The target is a bacterial DUF1795 domain-containing protein.

Target sequence: MIMTNYYINEAILSFSGNISQDSTLNMIRLSDPDAALIISRGKMQDGDELASQVEQQMKKLEKQVKELRYTPAQVVRLGIDGKMEGLEIQSQFIRGNEHVYQYQAVFVLQSSRVMMALTYARSTALTEADRGRWADIKKNLRFRLDPENTATGQ

Starting minibinder sequence: NEEDEEEEEMSPFSKGILAVLIKFYVESKKKKGEEVSEEEVISKFRELARALFGESNEEEQVELGRELYKALVEASQ

Backbone model:
Amino acid sequence: MIMTNYYINEAILSFSGNISQDSTLNMIRLSDPDAALIISRGKMQDGDELASQVEQQMKKLEKQVKELRYTPAQVVRLGIDGKMEGLEIQSQFIRGNEHVYQYQAVFVLQSSRVMMALTYARSTALTEADRGRWADIKKNLRFRLDPENTATGQ
Amino acid sequence: NEEDEEEEEMSPFSKGILAVLIKFYVESKKKKGEEVSEEEVISKFRELARALFGESNEEEQVELGRELYKALVEASQ
């Protein structure tokens, strides 16, 4: 019998069986400056080529938006102990009437092979205040227990 | 052959971008004094997912669009 723990902010749910799909994401609105912070999850595809997957998605995006500019994916260390290695991209583009300016960091939780993305975005150009806040988010990240390996939550 | 990939989960990278665009879409409608329905948010999400990233997992798209509607419209007022 497979027992699964599923964590939400308020509780831990426990049930038999595997989760076949989790379509949740976190969307947080930050103030001063006004920005969106989005946390998304998915399964890692095609093994360990994170940079290739990101570049593939950026190529698709480029064909469908105007004025796409983005930094090459850069290796970034995440977390207060620097142990999570991921990739960071800064990008901007126009789609329809929407102007997007964003930072994204992507990384893989190795034991579960869950890919995660943090997306920090505004509809206006990113400022020094945004850069500082994004740096704090990356630096101060703390990982709870590996969501796949432990049922205890502590 | 290509149908085998309909069960694949959308990349978290792409989910982030789509969520931003949906947020801005909803905010633009609110600034115009327009109400936004759940069906409109779901439809917009599916449109963008297909157009920008070629995603075809309709079940996931509907679920994500519904979650975004809840977060952006129901939770806000």

All structures and outcomes here are computed predictions, untested by experiment.

## Mutant 1

The binder's Glu8 rests against target Gln45, and its Leu64 against target Ser23. Could Glu8Met and Leu64Arg cost the binder some grip?

Yes, the predicted grip loosens, so the starting design remains the running best. Arg64 hydrogen-bonds to Ser23, but Met8 finds no steady partner, and the binder's Glu9 and Ser11 lose contacts. Loosening this loop may outweigh the new bond.

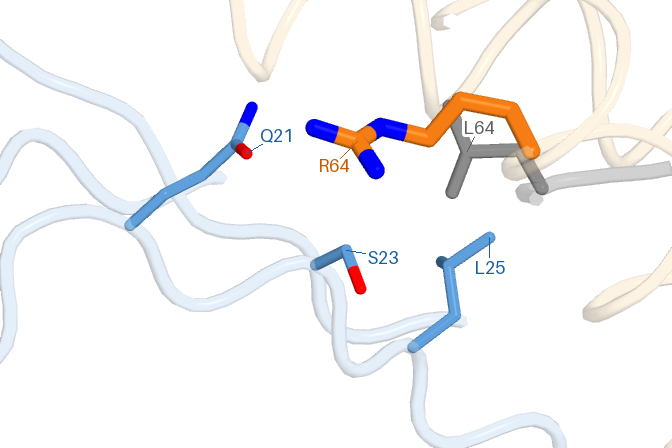
Leu64Arg, with the old side chain gray, the new one orange, and target Gln21, Ser23 and Leu25 blue. Only one of the repeated predictions is pictured each time, with dashes for its possible hydrogen bonds; the text counts only contacts that most of the models share.

## Mutant 2

The binder's Ser11 touches target Gln57, while its Lys23 meets Met27 and Ala36 near positively charged Arg29. With Ser11His and Lys23Ala, is binding increased, decreased or unchanged?

Predicted binding increases, making this the running best. His11 hydrogen-bonds to target Gln53 and touches Gln57 and Met115, while Ala23 stays against Met27. Broader loop contact and relief of charge repulsion may both help.

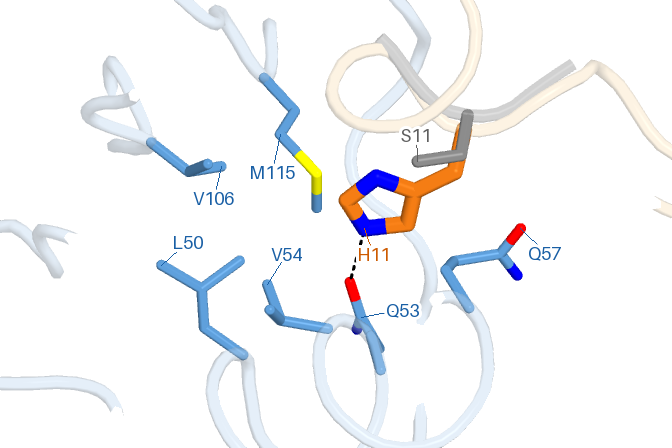
Ser11His with target Gln53, Gln57 and Met115.

## Mutant 3

In binder helix 2, Phe13 nestles among target Val54, Gln57, Met58, Ile89, Gln104 and Val106, while Gly16 grazes Ile38, Ser40, Gln104 and Thr119. Would Phe13Leu with Gly16Ala be an upgrade?

No, a predicted downgrade. Leu13 loses Met58, Ile89, Val106 and a backbone hydrogen bond to Gln104, while Ala16 presses on Thr119. An underfilled pocket or crowding at position 16 could be responsible.

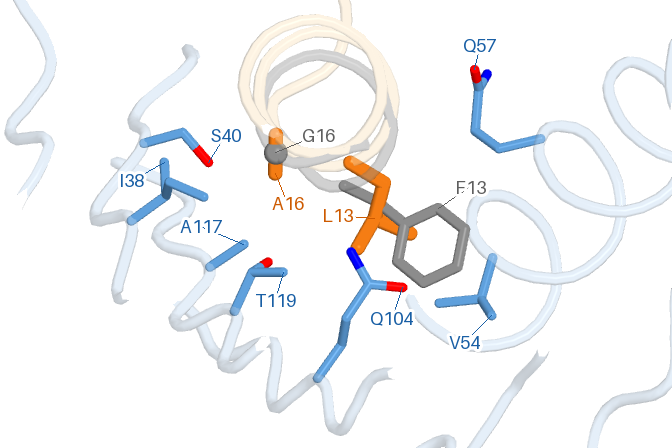
Phe13Leu and Gly16Ala with target Val54, Gln57, Gln104 and Thr119.

## Mutant 4

The binder's Gly16 skims the target's sheet, and its Leu52 contacts target Leu61, Gln64 and Arg95. Say we introduce Gly16Asn and Leu52Ser: gain, loss or no real change?

A large predicted loss. Asn16 hydrogen-bonds to target Ile38, Ser40, Ala117 and Thr119, yet the binder's Pro12 and Phe13 lose their backbone hydrogen bonds, and Ser52 scarcely reaches the target. The new bonds may come at the price of a poorly seated helix.

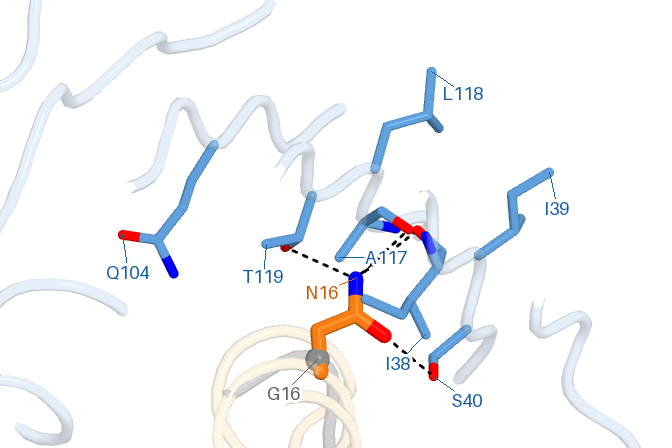
Gly16Asn with target Ile38, Ser40, Ala117 and Thr119.

## Mutant 5

In binder helix 3, Ala51 brushes target Gln64 and Arg95, and Phe53 lies against Gln57 and Leu61. Could Ala51Leu and Phe53Pro weaken the grip?

Yes, the modelled grip loosens sharply. Leu51 settles against Gln64 and Arg95, but Pro53 makes no lasting contact. Proline removes the aromatic surface and probably disturbs the helix.

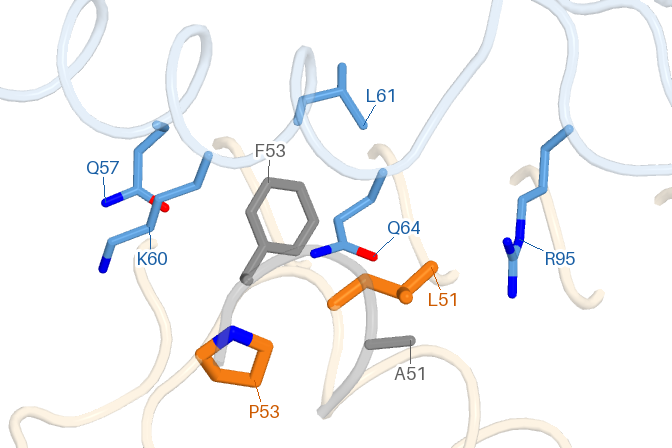
Ala51Leu and Phe53Pro with target Gln57, Leu61, Gln64 and Arg95.

## Mutant 6

The binder's Phe13 fills the target's Val54 pocket, and its Glu63 hydrogen-bonds to target Gln21 and Ser23. Do Phe13Leu and Glu63Ser raise binding, lower it or leave it unchanged?

Predicted binding is about unchanged, and the running best stands. Leu13 keeps target Val106 and the Gln104 bond this time, while Ser63 loses the glutamate's bonds. Leucine seems tolerable, which points toward Gly16Ala as the trouble in mutant 3.

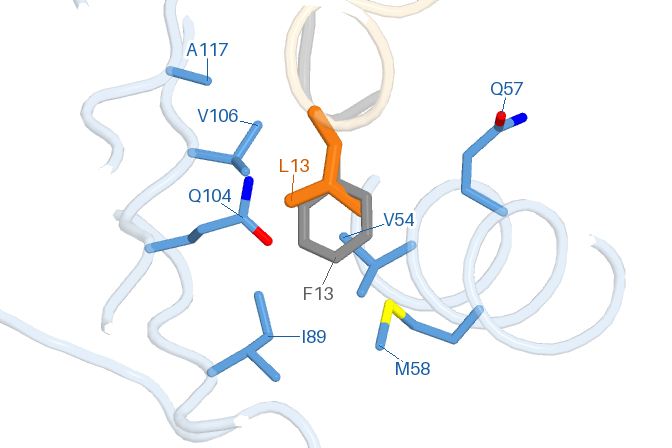
Phe13Leu with target Val54, Gln57, Gln104 and Val106.

## Mutant 7

The binder's Gly16 lightly touches the sheet around target Thr119, and its Ser28 grazes target Glu98. Suppose someone swaps in Gly16Ser and Ser28Glu: is that an upgrade?

No, a computed downgrade. Ser16 hydrogen-bonds to Thr119, while Glu28 puts negative charge beside Glu98. Repulsion, crowding at position 16, or both may be to blame.

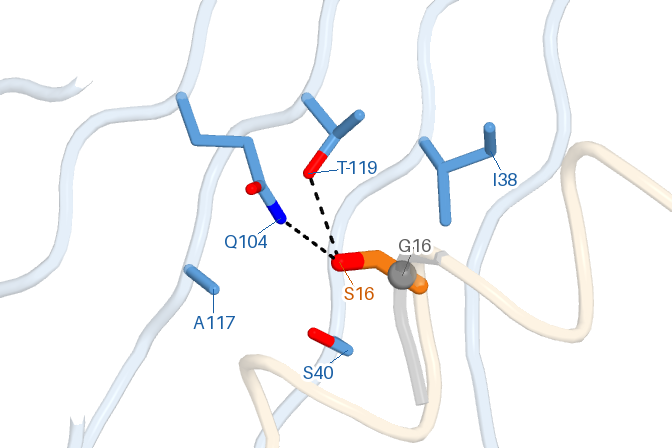
Gly16Ser with target Ile38, Ser40 and Thr119.

## Mutant 8

In binder helix 2, Val20 contacts target Val100 and Ala121, and Glu27 forms a salt bridge with Arg29 near Asp34. With Val20Ala and Glu27Asp, is it gain, loss or no real change?

A predicted gain, and the new running best. Ala20 makes only light contact, and Asp27 keeps the same charged neighbors. The binder's Leu21 now reaches target Val100, and its Ser28 hydrogen-bonds to Glu98. Shorter side chains may let the helix settle closer.

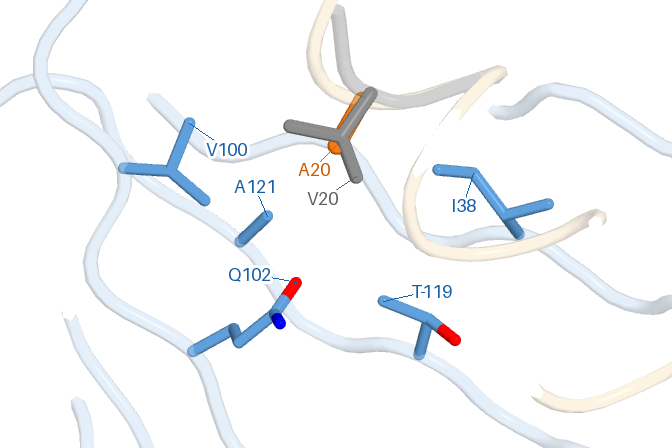
Val20Ala with target Ile38, Val100 and Ala121.

## Mutant 9

The binder's Leu52 sits against target Leu61, Gln64 and Arg95, and its Leu68, in helix 4, against Met27. Could Leu52Ala and Leu68Ala cost some grip?

Yes, the predicted grip loosens greatly. Both alanines fall almost out of reach of the target, probably leaving two hydrophobic patches poorly covered.

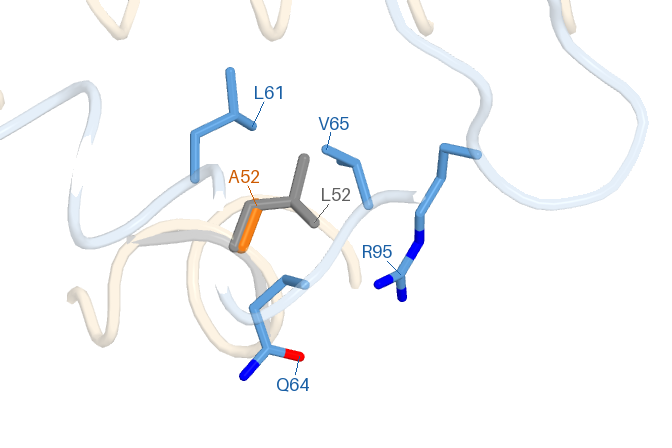
Leu52Ala with target Leu61, Gln64 and Arg95.

## Mutant 10

The binder's Phe13 occupies the pocket lined by target Met58 and Ile89, and its Ala23 touches Met27. Is binding increased, decreased or unchanged by Phe13Tyr and Ala23Gly?

Decreased, in the prediction. Tyr13 adds a hydrogen bond to target Gln104 but loses Ile89, and Gly23 hardly meets Met27. A hydroxyl may suit this largely nonpolar pocket poorly, and glycine may destabilize the helix.

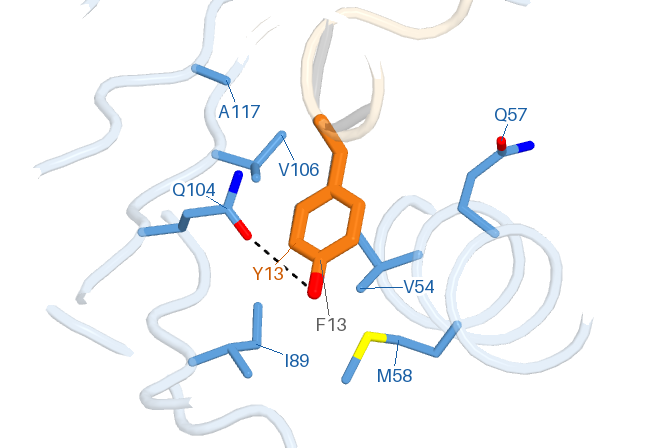
Phe13Tyr with target Met58, Ile89 and Gln104.

## Mutant 11

The binder's His11 hydrogen-bonds to target Gln53, and its Gly16 just brushes the sheet. Would swapping in His11Ile and Gly16Ile be an upgrade?

No, a large predicted downgrade. The binder cannot be placed reliably, so contacts offer no explanation. A bulky, branched side chain at position 16 may simply not fit.

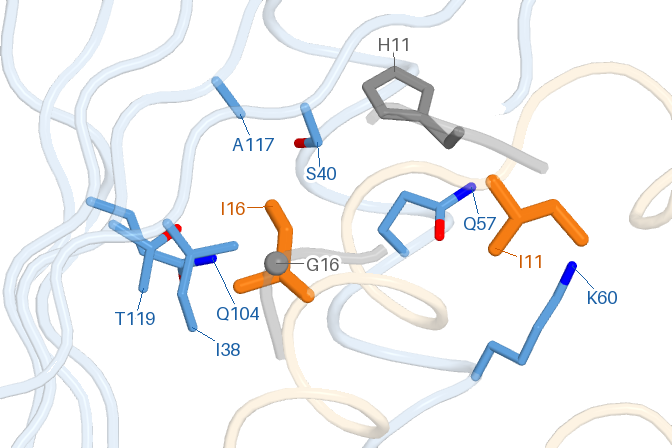
His11Ile and Gly16Ile with target Ile38, Gln57 and Thr119.

## Mutant 12

The binder's Pro12 lies against target Ser40, Arg41, Gly42 and Met115, and its Ala23 against Met27. Say we engineer in Pro12Lys and Ala23Val: gain, loss or no real change?

A large modelled loss. Lys12 adds a hydrogen bond to target Lys43's backbone, and Val23 reaches Arg29 and Ala36, but the binder's Leu68 and Ala71 leave Met27. These contacts hardly explain so large a drop; proline's rigidity may matter.

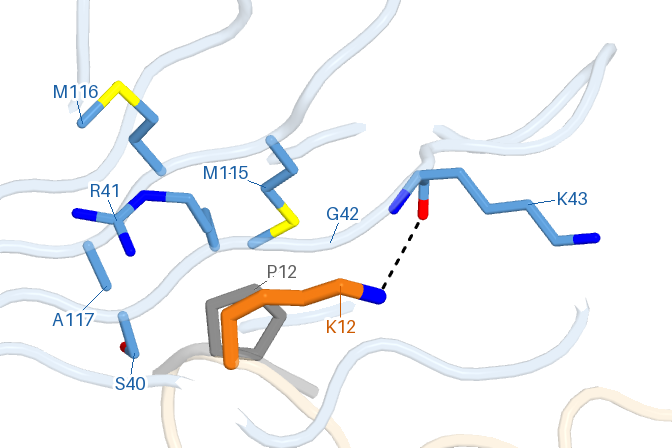
Pro12Lys with target Ser40, Gly42, Lys43 and Met115.

## Mutant 13

The binder's Lys15 touches target Ser40 and hydrogen-bonds to Arg41's backbone, while its Ile17 meets Leu61 and Phe93. Could Lys15Phe and Ile17Phe loosen the grip?

Yes, it is predicted to loosen. Phe15 reaches target Leu25 and Ile38, and Phe17 adds Met58, Gln102 and Gln104. However, the Arg41 bond disappears, as do the contacts of binder Glu9. The rings may displace neighboring anchors.

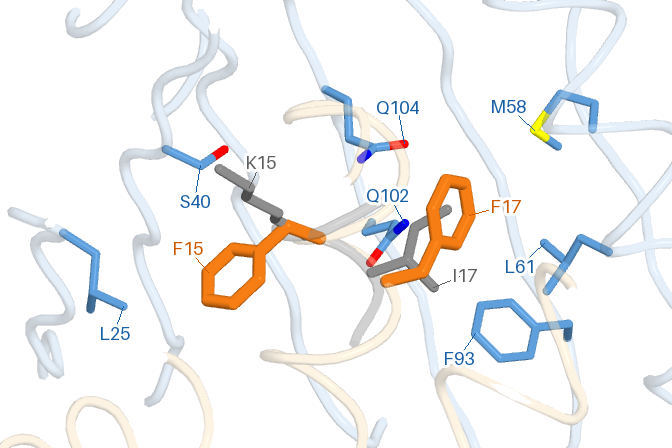
Lys15Phe and Ile17Phe with target Leu25, Ser40, Leu61 and Phe93.

## Mutant 14

The binder's Ile17 and Leu21 share target Phe93 and touch Leu61 and Val100, respectively. Do Ile17Met and Leu21Gly leave binding increased, decreased or unchanged?

Computed binding decreases. Met17 adds target Met58 and Gln104, but Gly21 makes little contact, and binder Ser28 loses its bond to Glu98. Lost hydrophobic cover and a more flexible helix are plausible causes.

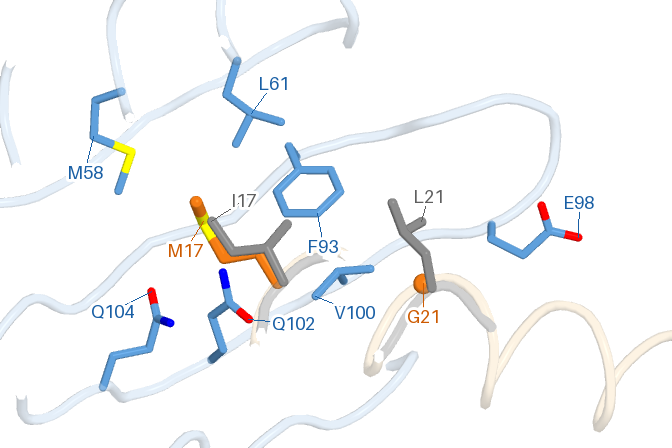
Ile17Met and Leu21Gly with target Met58, Phe93 and Val100.

## Mutant 15

The binder's Phe53 contacts target Gln57 and Leu61, and its Leu72 contacts Met27 and Arg29. Would Phe53Tyr with Leu72Tyr be an upgrade?

No, a steep predicted downgrade. Tyr53 hydrogen-bonds to Gln57 but leaves Leu61. Tyr72 hydrogen-bonds to Arg29, while binder Leu68 leaves Met27. The polar gains apparently fail to replace the lost nonpolar packing.

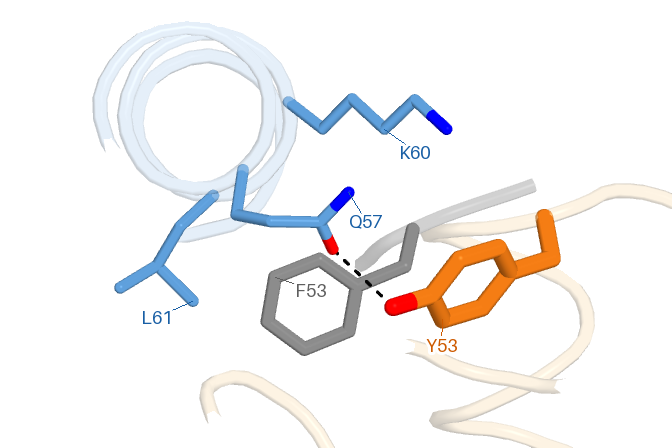
Phe53Tyr with target Gln57, Lys60 and Leu61.

## Mutant 16

The binder's Glu9 touches target Gly42 and hydrogen-bonds to Lys43's backbone, and its Ile17 rests on Leu61 and Phe93. With Glu9Asp and Ile17Val, is it gain, loss or no real change?

No real change is predicted, so the running best stays. Asp9 only grazes Lys43, while Val17 keeps both partners, which suggests some tolerance for shorter side chains here.

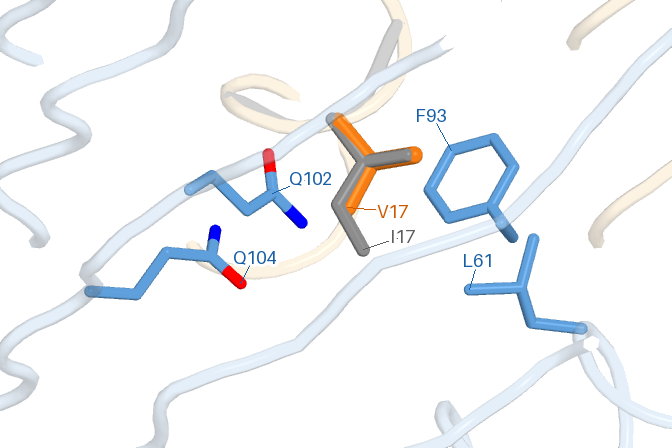
Ile17Val with target Leu61 and Phe93.

## What this target wants

The best design overall is mutant 8, carrying Ser11His, Val20Ala, Lys23Ala and Glu27Asp. Its interface is confidently modelled, and it is predicted to bind better than the start.

Final sequence: NEEDEEEEEMHPFSKGILAALIAFYVDSKKKKGEEVSEEEVISKFRELARALFGESNEEEQVELGRELYKALVEASQ

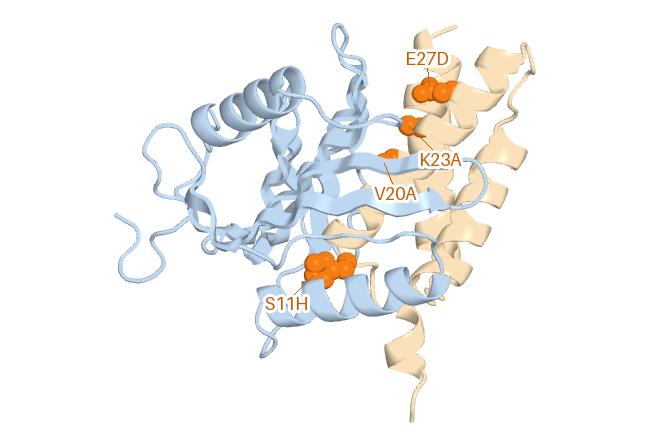
The final complex, with the target pale blue, the binder pale orange, and side chains that differ from the start as orange spheres.

The predictions favor a binder whose helix 2 lies close against the target's sheet, with glycine at 16 and alanines at 20 and 23. Around these small residues, they favor Pro12 beside target Ser40, phenylalanine or perhaps leucine at 13 in the Val54 pocket, and aliphatic side chains at 17 and 21 over Phe93. On the flanks, binder Leu52 and Phe53 cover target Leu61, while Leu68 and Leu72 cover Met27.

Favored polar pairings join binder His11 to target Gln53, Lys15 to Arg41's backbone, Asp27 to Arg29, and Ser28 to Glu98.

The predictions argue against enlarging position 16, placing like charges beside target Arg29 or Glu98, trimming the interface leucines, or trading hydrophobic packing for extra hydrogen bonds. Because the substitutions come in pairs, each single-position preference remains an inference.